# Nanobody recognition of RsfS

The target is the ribosomal silencing factor RsfS from Clostridia: MNAQETARYICEALLERKGKEIDVLHVEHLTSLTEYFVICTATSTTQVKALADSVEYHLKYDHDITPHHIEGFESSTWILLDYGSVLVHVFVPEARKFYNLENLWKDGTPISLKELGVQDEEVQ

The starting nanobody, numbered sequentially rather than by an antibody scheme: QVQLQESGGGLVQPGGSLRLSCAASGSSFSRISFGWYRQDPGKGRELVALINKDGSTRYAGSVKGRFTISRDNAKNTVYLEMSSLKPEDTAVYYCNAVDIERLARPRFFWGQGTQVTVSS

Backbone model:
């Protein structure tokens, strides 16, 4: 399973639970630690948990992919799912703005959901 | 690694004030973002206030105007000044640290918590 396919499956799971502002960054040219960031906004801490659970569930049961590490469930204002070659960040809006993760990694290459192979019906 | 120790909790009457302290050790204090969260039994930890390395802050709506978060980089300490306390503010308060220099794989660090009780 390659990193781009993993990122696609993650984005599909996020869209199924109505994740918003999904941004994908290719970062392999910047660091050897990972290949893609997937960043998503939820409307509440309850939705942050639901989005993270959806990603974990679908990757495990549909694709036999499990995360190396999950962090942040205590508050669920920001949850990280670490799949090694893909890092998934799910934020409430206030945390996304406050930590400004995109600006820290602004030299990453944006990848559109269509470019990842996410179906047109799910991309709006 | 970051180690956090909260202090300053206690019993206070409604309308009273408390100052919570969070002493941090381990990693470089000046590069780390901190926060205060609070928790009722059986629930997740609710955001109270955040402070970034540049000193910028964010507050939950329920505490805005009553609570102030601050940091003293020389003392490696984060504070929460609480005023006009209400019974609804009763909770265990936790200090949280996020190491921004590791945003590829951020780690969340938590203190042990300190009890705040607002009761007549």
């Amino acid at each position: 399973m390659n990193a781009q396919e993993t990122a696609r499956y993650i984005c599909e799971a996020l869209l199924e639970r109505k994740g918003k502002e999904i941004d994908v960054l290719h970062v392999e040219h910047l660091t050897s630690l990972t290949e893609y960031f997937v960043i998503c906004t939820a409307t509440s801490t309850t939705q942050v948990k639901a989005l993270a659970d959806s990603v974990e569930y679908h990757l495990k049961y549909d694709h036999d992919i499990t995360p190396h590490h999950i962090e942040g469930f205590e508050s669920s204002t920001w949850i990280l799912l670490d799949y090694g070659s893909v890092l998934v960040h799910v934020f409430v809006p206030e945390a996304r703005k406050f930590y400004n993760l995109e600006n820290l990694w602004k030299d990453g290459t944006p990848i559109s959901l269509k470019e990842l192979g996410v179906q047109d019906e799910e991309v709006q | 690694q970051v180690q956090l120790q909260e202090s300053g909790g206690g019993l206070v009457q409604p309308g009273g004030s408390l100052r919570l302290s969070c002493a941090a050790s381990g990693s470089s204090f000046s590069r780390i973002s901190f926060g205060w969260y609070r928790q009722d039994p059986g629930k997740g930890r609710e955001l109270v206030a955040l402070i970034n390395k540049d000193g910028s802050t964010r507050y939950a709506g329920s505490v805005k105007g009553r609570f102030t978060i601050s940091r003293d980089n020389a003392k490696n300490t984060v504070y929460l000044e609480m005023s006009s306390l209400k019974p609804e503010d009763t909770a265990v308060y936790y200090c949280n640290a996020v190491d921004i220099e590791r945003l590829a794989r951020p780690r969340f660090f938590w203190g042990q918590g300190t009890q705040v009780t607002v009761s007549s």

All structures here are computed, and the effect of each sequence change is inferred from those predictions rather than measured.

## CDR3 and the target's sheet

Think of the first trial, R107Y in the binder's CDR3, as a predicted downgrade to binding. The arginine forms a salt bridge with target E71, whereas the uncharged tyrosine finds no lasting partner. Elsewhere, binder I100 gains contact with target L104, but framework Y37 loses its hydrogen bond to target T77. The lost charge pairing is a plausible cause, and the starting design remains the parent, the best design so far, from which each trial is made.

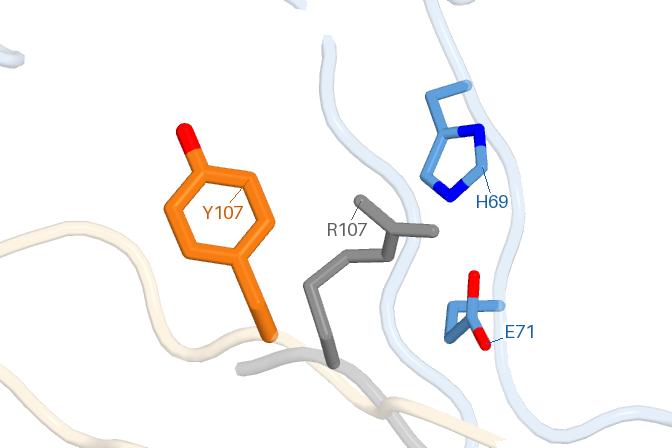
R107Y near target H69 and E71, with the old side chain in gray, the new one in orange and target residues in blue. Here and below, any dashes link polar atoms that lie close in one sampled model; the text counts only contacts that most of the models share.

Trial 2, L103S in the same loop, strengthens predicted binding. The leucine only grazes target L104 and W105, and the serine just reaches target L33. A hydrophobic side chain with so little to bury may be dispensable, but these faint contacts do not explain the gain. L103S is carried forward.

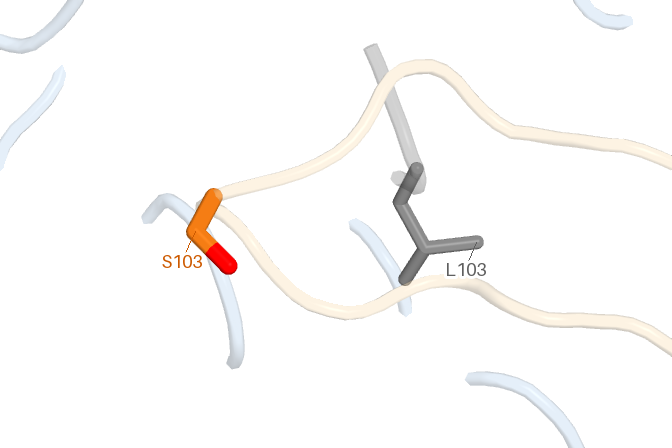
L103S, with the old binder laid onto the new pose and no target residue close enough to draw.

R105D, the third trial, is worth a look because it severely impairs predicted binding. In the parent, this CDR3 arginine hydrogen-bonds to the backbone of target L33 and lies against target D82, forming a salt bridge. The aspartate variant cannot be placed reliably on the target. Charge reversal probably replaces attraction to D82 with repulsion, so the parent keeps R105.

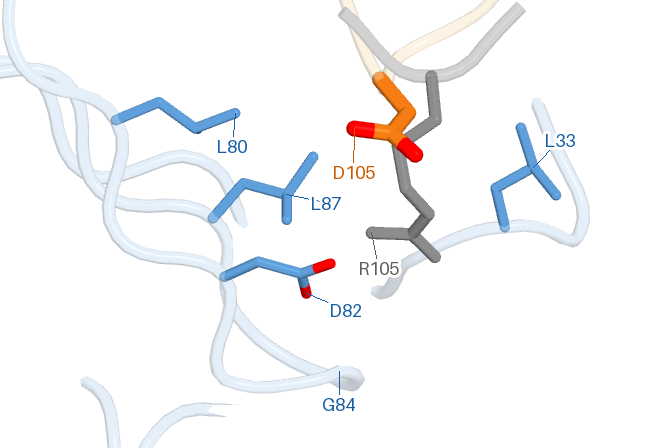
R105D with target L33, L80, D82, G84 and L87.

## CDR2 and CDR3 at the helix and sheet

Swapped into the parent's CDR2 in trial 4, N52Y/S56G sharply weakens modelled binding. Binder N52 rests against F98, in a target helix, and hydrogen-bonds to its backbone, while binder S56 only brushes that residue. The variant has no dependable binding position. A bulky tyrosine might crowd F98, but this trial alone cannot separate the two replacements. The pair is dropped.

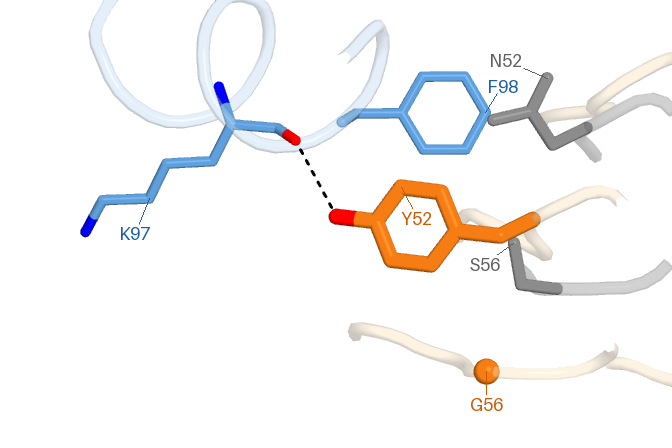
N52Y/S56G with target K97 and F98.

Trial 5, F108Q in CDR3, counts as a predicted downgrade. The phenylalanine lies against target E71, G72 and W78, and its backbone hydrogen-bonds to E71. Glutamine keeps the E71 contacts and adds a hydrogen bond to the W78 backbone, but gives up the packing against G72 and W78. The new polar bond apparently cannot make up for the ring, and F108 stays.

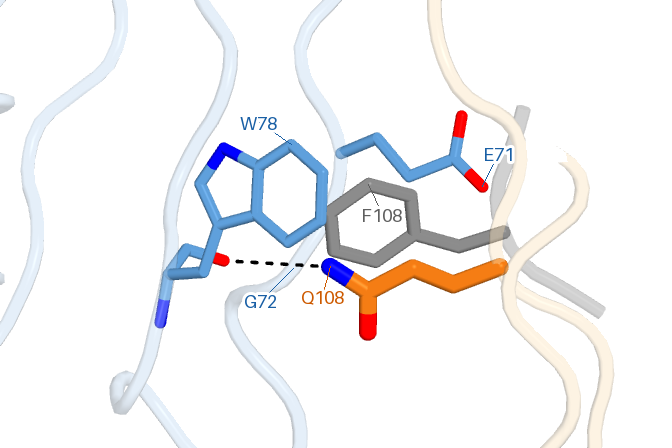
F108Q with target E71, G72 and W78.

Trial 6, S56G alone in CDR2, improves predicted binding. Both serine and glycine barely reach target F98, although binder I100 now settles against target L104. Glycine permits backbone angles that other residues disfavor and may ease the CDR2 turn. The result also points to N52Y as the source of the loss in trial 4. S56G joins the parent.

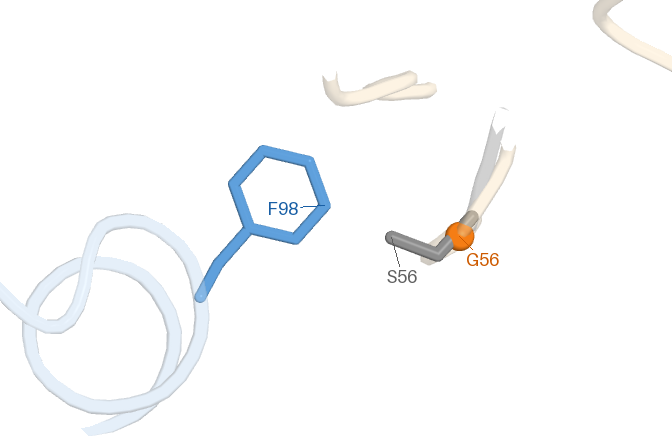
S56G beside target F98.

Trial 7 is of interest because T57N/R58E, also in CDR2, hardly moves predicted binding. Binder position 57 only skims target F98 with either side chain. Binder R58 touches target E94 and F98, whereas glutamate keeps just the F98 contact, and binder R107 gains contact with target E71. Tolerance of a charge reversal suggests that the positive charge at 58 matters little, though the two replacements could offset each other. Neither is kept.

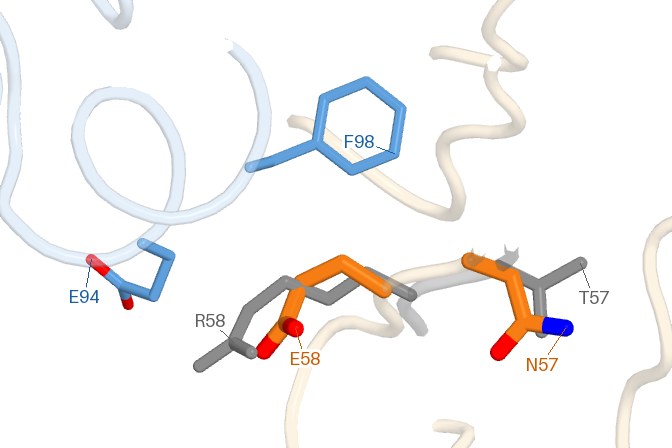
T57N/R58E with target E94 and F98.

Introduced into the parent's CDR3 in trial 8, R107N impairs predicted binding. In this parent the arginine lies against target H69, and the shorter asparagine only grazes target E71. Binder P106 gains contact with target H89, without rescuing the design. Together with the tyrosine result, this suggests that a long, positive side chain suits the H69 and E71 patch, even though the salt bridge is not present in every model. R107 stays.

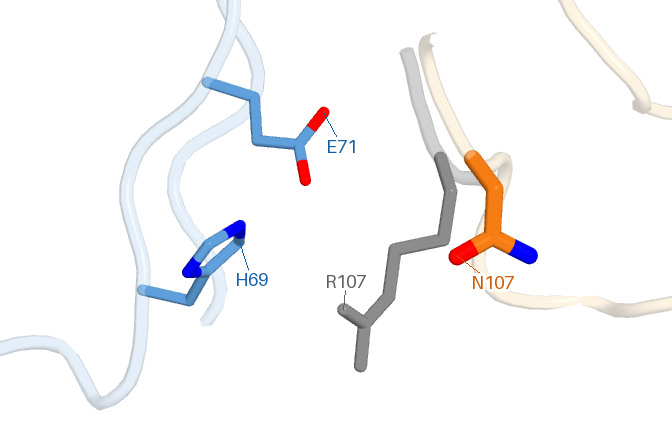
R107N with target H69 and E71.

## The middle of CDR3 and the edge of CDR2

Think of trial 9, R102S in CDR3, as roughly neutral for predicted binding. Neither arginine nor serine holds a persistent contact with the target, so there is probably little to gain or lose here. The parent is unchanged.

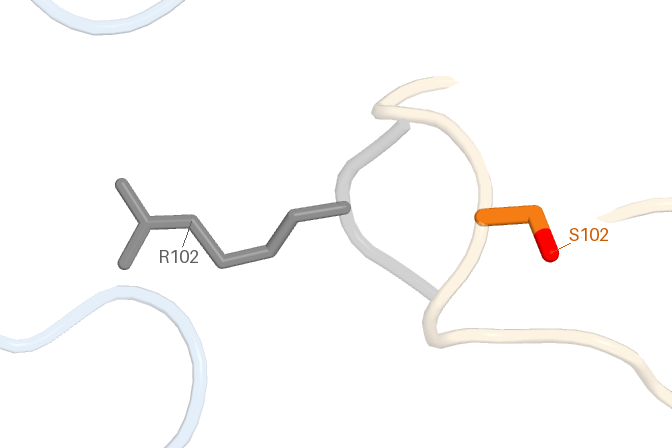
R102S, with the old binder laid onto the new pose and no target residue near enough to show.

Trial 10, R58N/A104G across CDR2 and CDR3, strengthens modelled binding. Binder N58 keeps the contact with target F98 and lets go of E94. Where the alanine brushed target L33, the glycine lies at the fringe of target F37, L87, H89 and W105.

The surrounding contacts shift too. Binder S103 settles against target L33, binder R105 reaches target L80, and framework Y37 hydrogen-bonds to target T77, while binder I100 leaves target L101 and L104. Removing the alanine's methyl group may let CDR3 sit closer, but neither replacement is tested alone, so the credit belongs to the pair. Both are carried forward.

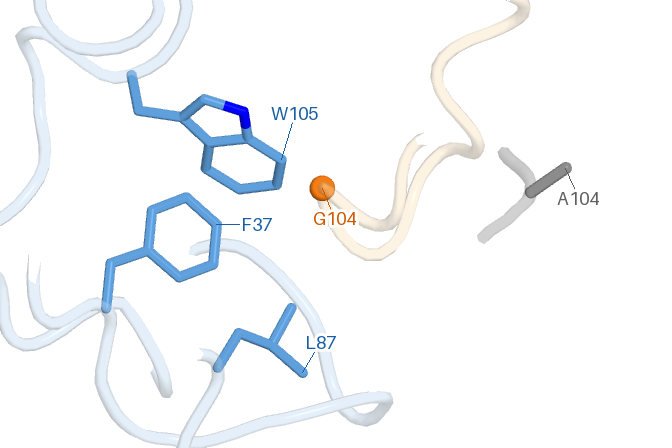
A104G near target F37, L87 and W105, with the old binder laid onto the new pose.

In trial 11, R102S merits another look because it leaves predicted binding about the same in the new parent as well. The arginine now skims target T31, L33 and W105, and serine still skims the latter two. Framework Y37 adds some packing against target T77. Binder position 102 appears to remain peripheral, and the replacement is not adopted.

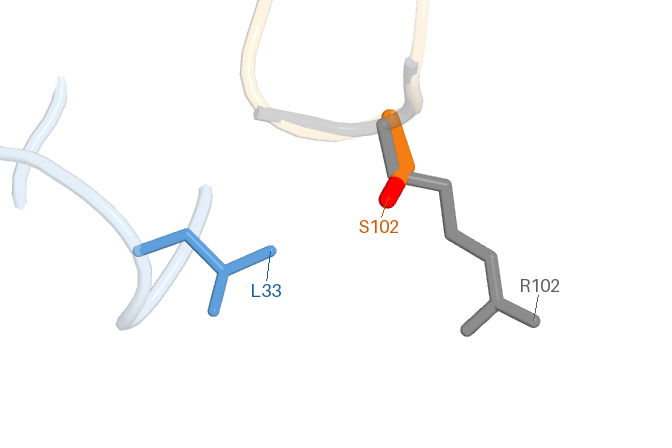
R102S near target L33.

## CDR3 around target W78 and D82

Swapped into the parent in trial 12, F108L greatly impairs predicted binding. Leucine touches target E71 and F73, but loses the backbone hydrogen bond to E71 and the ring's contacts with G72 and W78. Binder Y37 leaves target S75 and T77 for E74, which binder L50 also reaches and binder R45 no longer lies against. Binder I100 picks up target L101. The rearrangement suggests that the flat ring helps seat the whole binder, which hydrophobicity alone cannot do. F108 is retained.

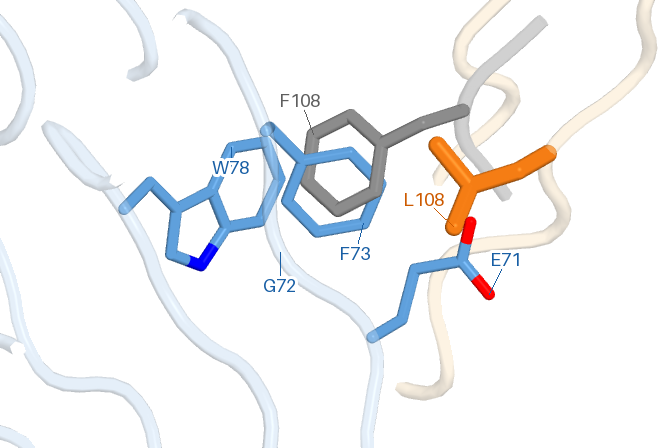
F108L with target E71, G72, F73 and W78.

Trial 13, R105T, is a predicted downgrade. In this parent the arginine runs along target L80, D82 and L87, forms a salt bridge with D82, and hydrogen-bonds to the backbones of target L33 and G84. Threonine makes only glancing contact with L80 and L87. It seems too short to reach the polar partners, and its smaller penalty than aspartate's fits the absence of a repelling charge. R105 stays.

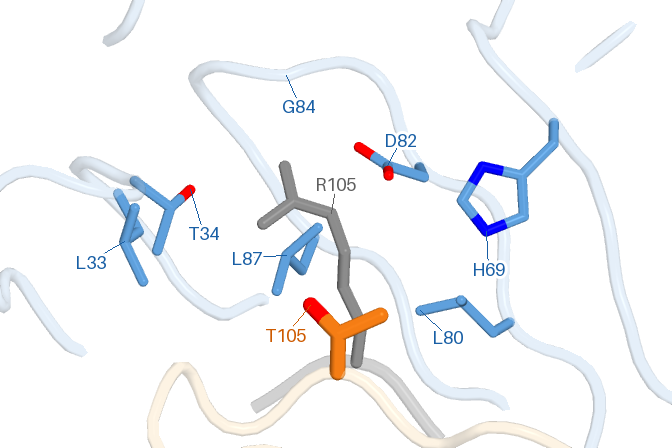
R105T with target L33, T34, H69, L80, D82, G84 and L87.

Trial 14, N52Y/G104R across CDR2 and CDR3, severely weakens predicted binding. In the parent, binder N52 rests against target F98, and binder G104 sits just within reach of target F37, L87, H89 and W105. The variant yields no trustworthy arrangement on the target. Arginine may not fit the largely hydrophobic space beside the glycine, but N52Y is already suspect, so G104R cannot be singled out. Both are discarded.

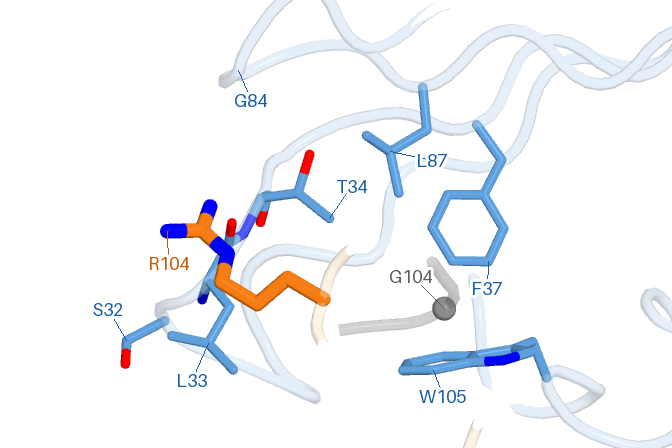
G104R near target S32, L33, T34, F37, G84, L87 and W105, with the variant laid onto the earlier design's pose.

F108Y, trial 15, deserves attention because it sharply impairs predicted binding. Tyrosine preserves the backbone hydrogen bond to target E71 and the contacts with E71 and G72. Like glutamine, it hydrogen-bonds to the backbone of target W78 instead of packing against that residue. All three replacements at 108 lose this packing, which suggests that it matters, though the contacts do not explain why a single hydroxyl costs so much. The parent keeps phenylalanine.

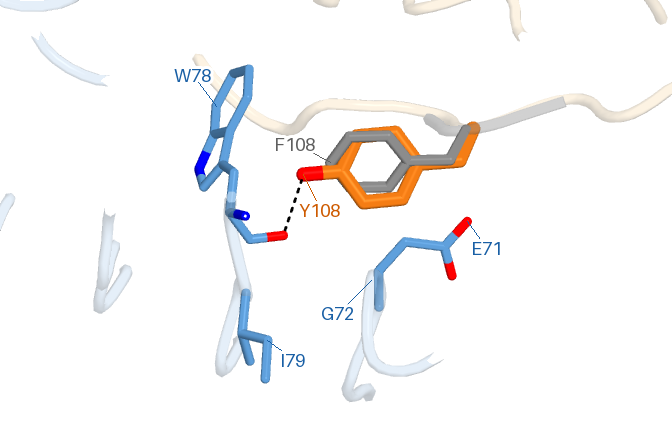
F108Y with target E71, G72, W78 and I79.

Placed in the parent's CDR3 in trial 16, P106L greatly reduces predicted binding. Proline and leucine both lie against target W78 and L80, so the differences appear elsewhere. Binder R105 loses target L80 and framework W110 loses target S75, while binder L50 gains target Y99. Proline's constrained backbone may hold the loop in a shape that positions its neighbors. P106L is not kept.

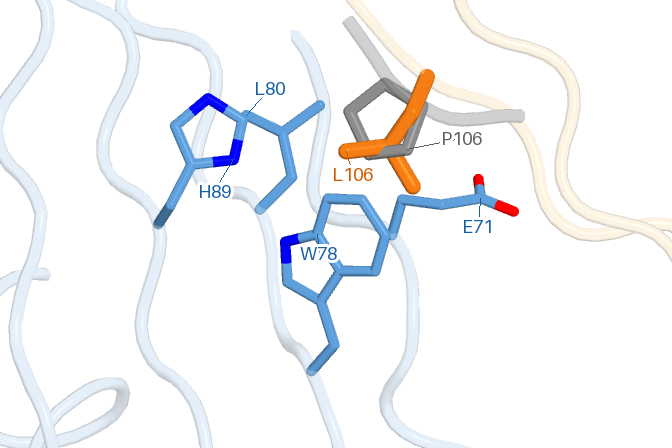
P106L with target E71, W78, L80 and H89.

## The assembled interface

The best design overall comes from trial 10 and carries S56G/R58N/L103S/A104G. It is predicted to bind far better than the starting nanobody, with a confidently modelled interface.

Its sequence is: QVQLQESGGGLVQPGGSLRLSCAASGSSFSRISFGWYRQDPGKGRELVALINKDGGTNYAGSVKGRFTISRDNAKNTVYLEMSSLKPEDTAVYYCNAVDIERSGRPRFFWGQGTQVTVSS

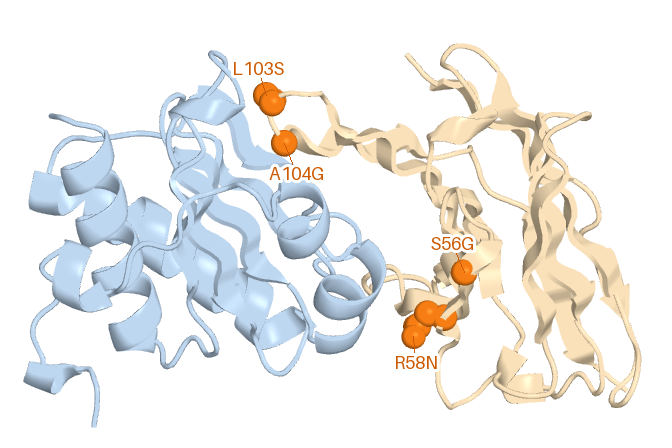
The final complex, with the target in pale blue, the binder in pale orange and side chains that differ from the start as orange spheres.

The predictions favor a binder whose CDR3 carries the interface through positions 105 to 108. Position 105 calls for arginine, long enough to pair with target D82 and reach the L33 and G84 backbones. Proline suits 106, against target W78 and L80, and arginine suits 107, near target E71. At 108, phenylalanine outperforms the polar, aliphatic and hydroxyl-bearing alternatives tried.

Around this core, the models favor small residues: glycine at binder position 56, serine at 103 and, paired with asparagine at 58, glycine at 104. Position 102 accepts arginine or serine. Binder L50, N52 and N58 gather around target F98, while framework Y37, R45 and W110 hold the target loop from E74 to T77, although L50 and these framework residues remain untested.

The predictions argue against an acidic or short side chain at binder position 105, the loss of P106, R107 or F108, and tyrosine at 52. A large residue at 104 is also suspect, on weaker evidence.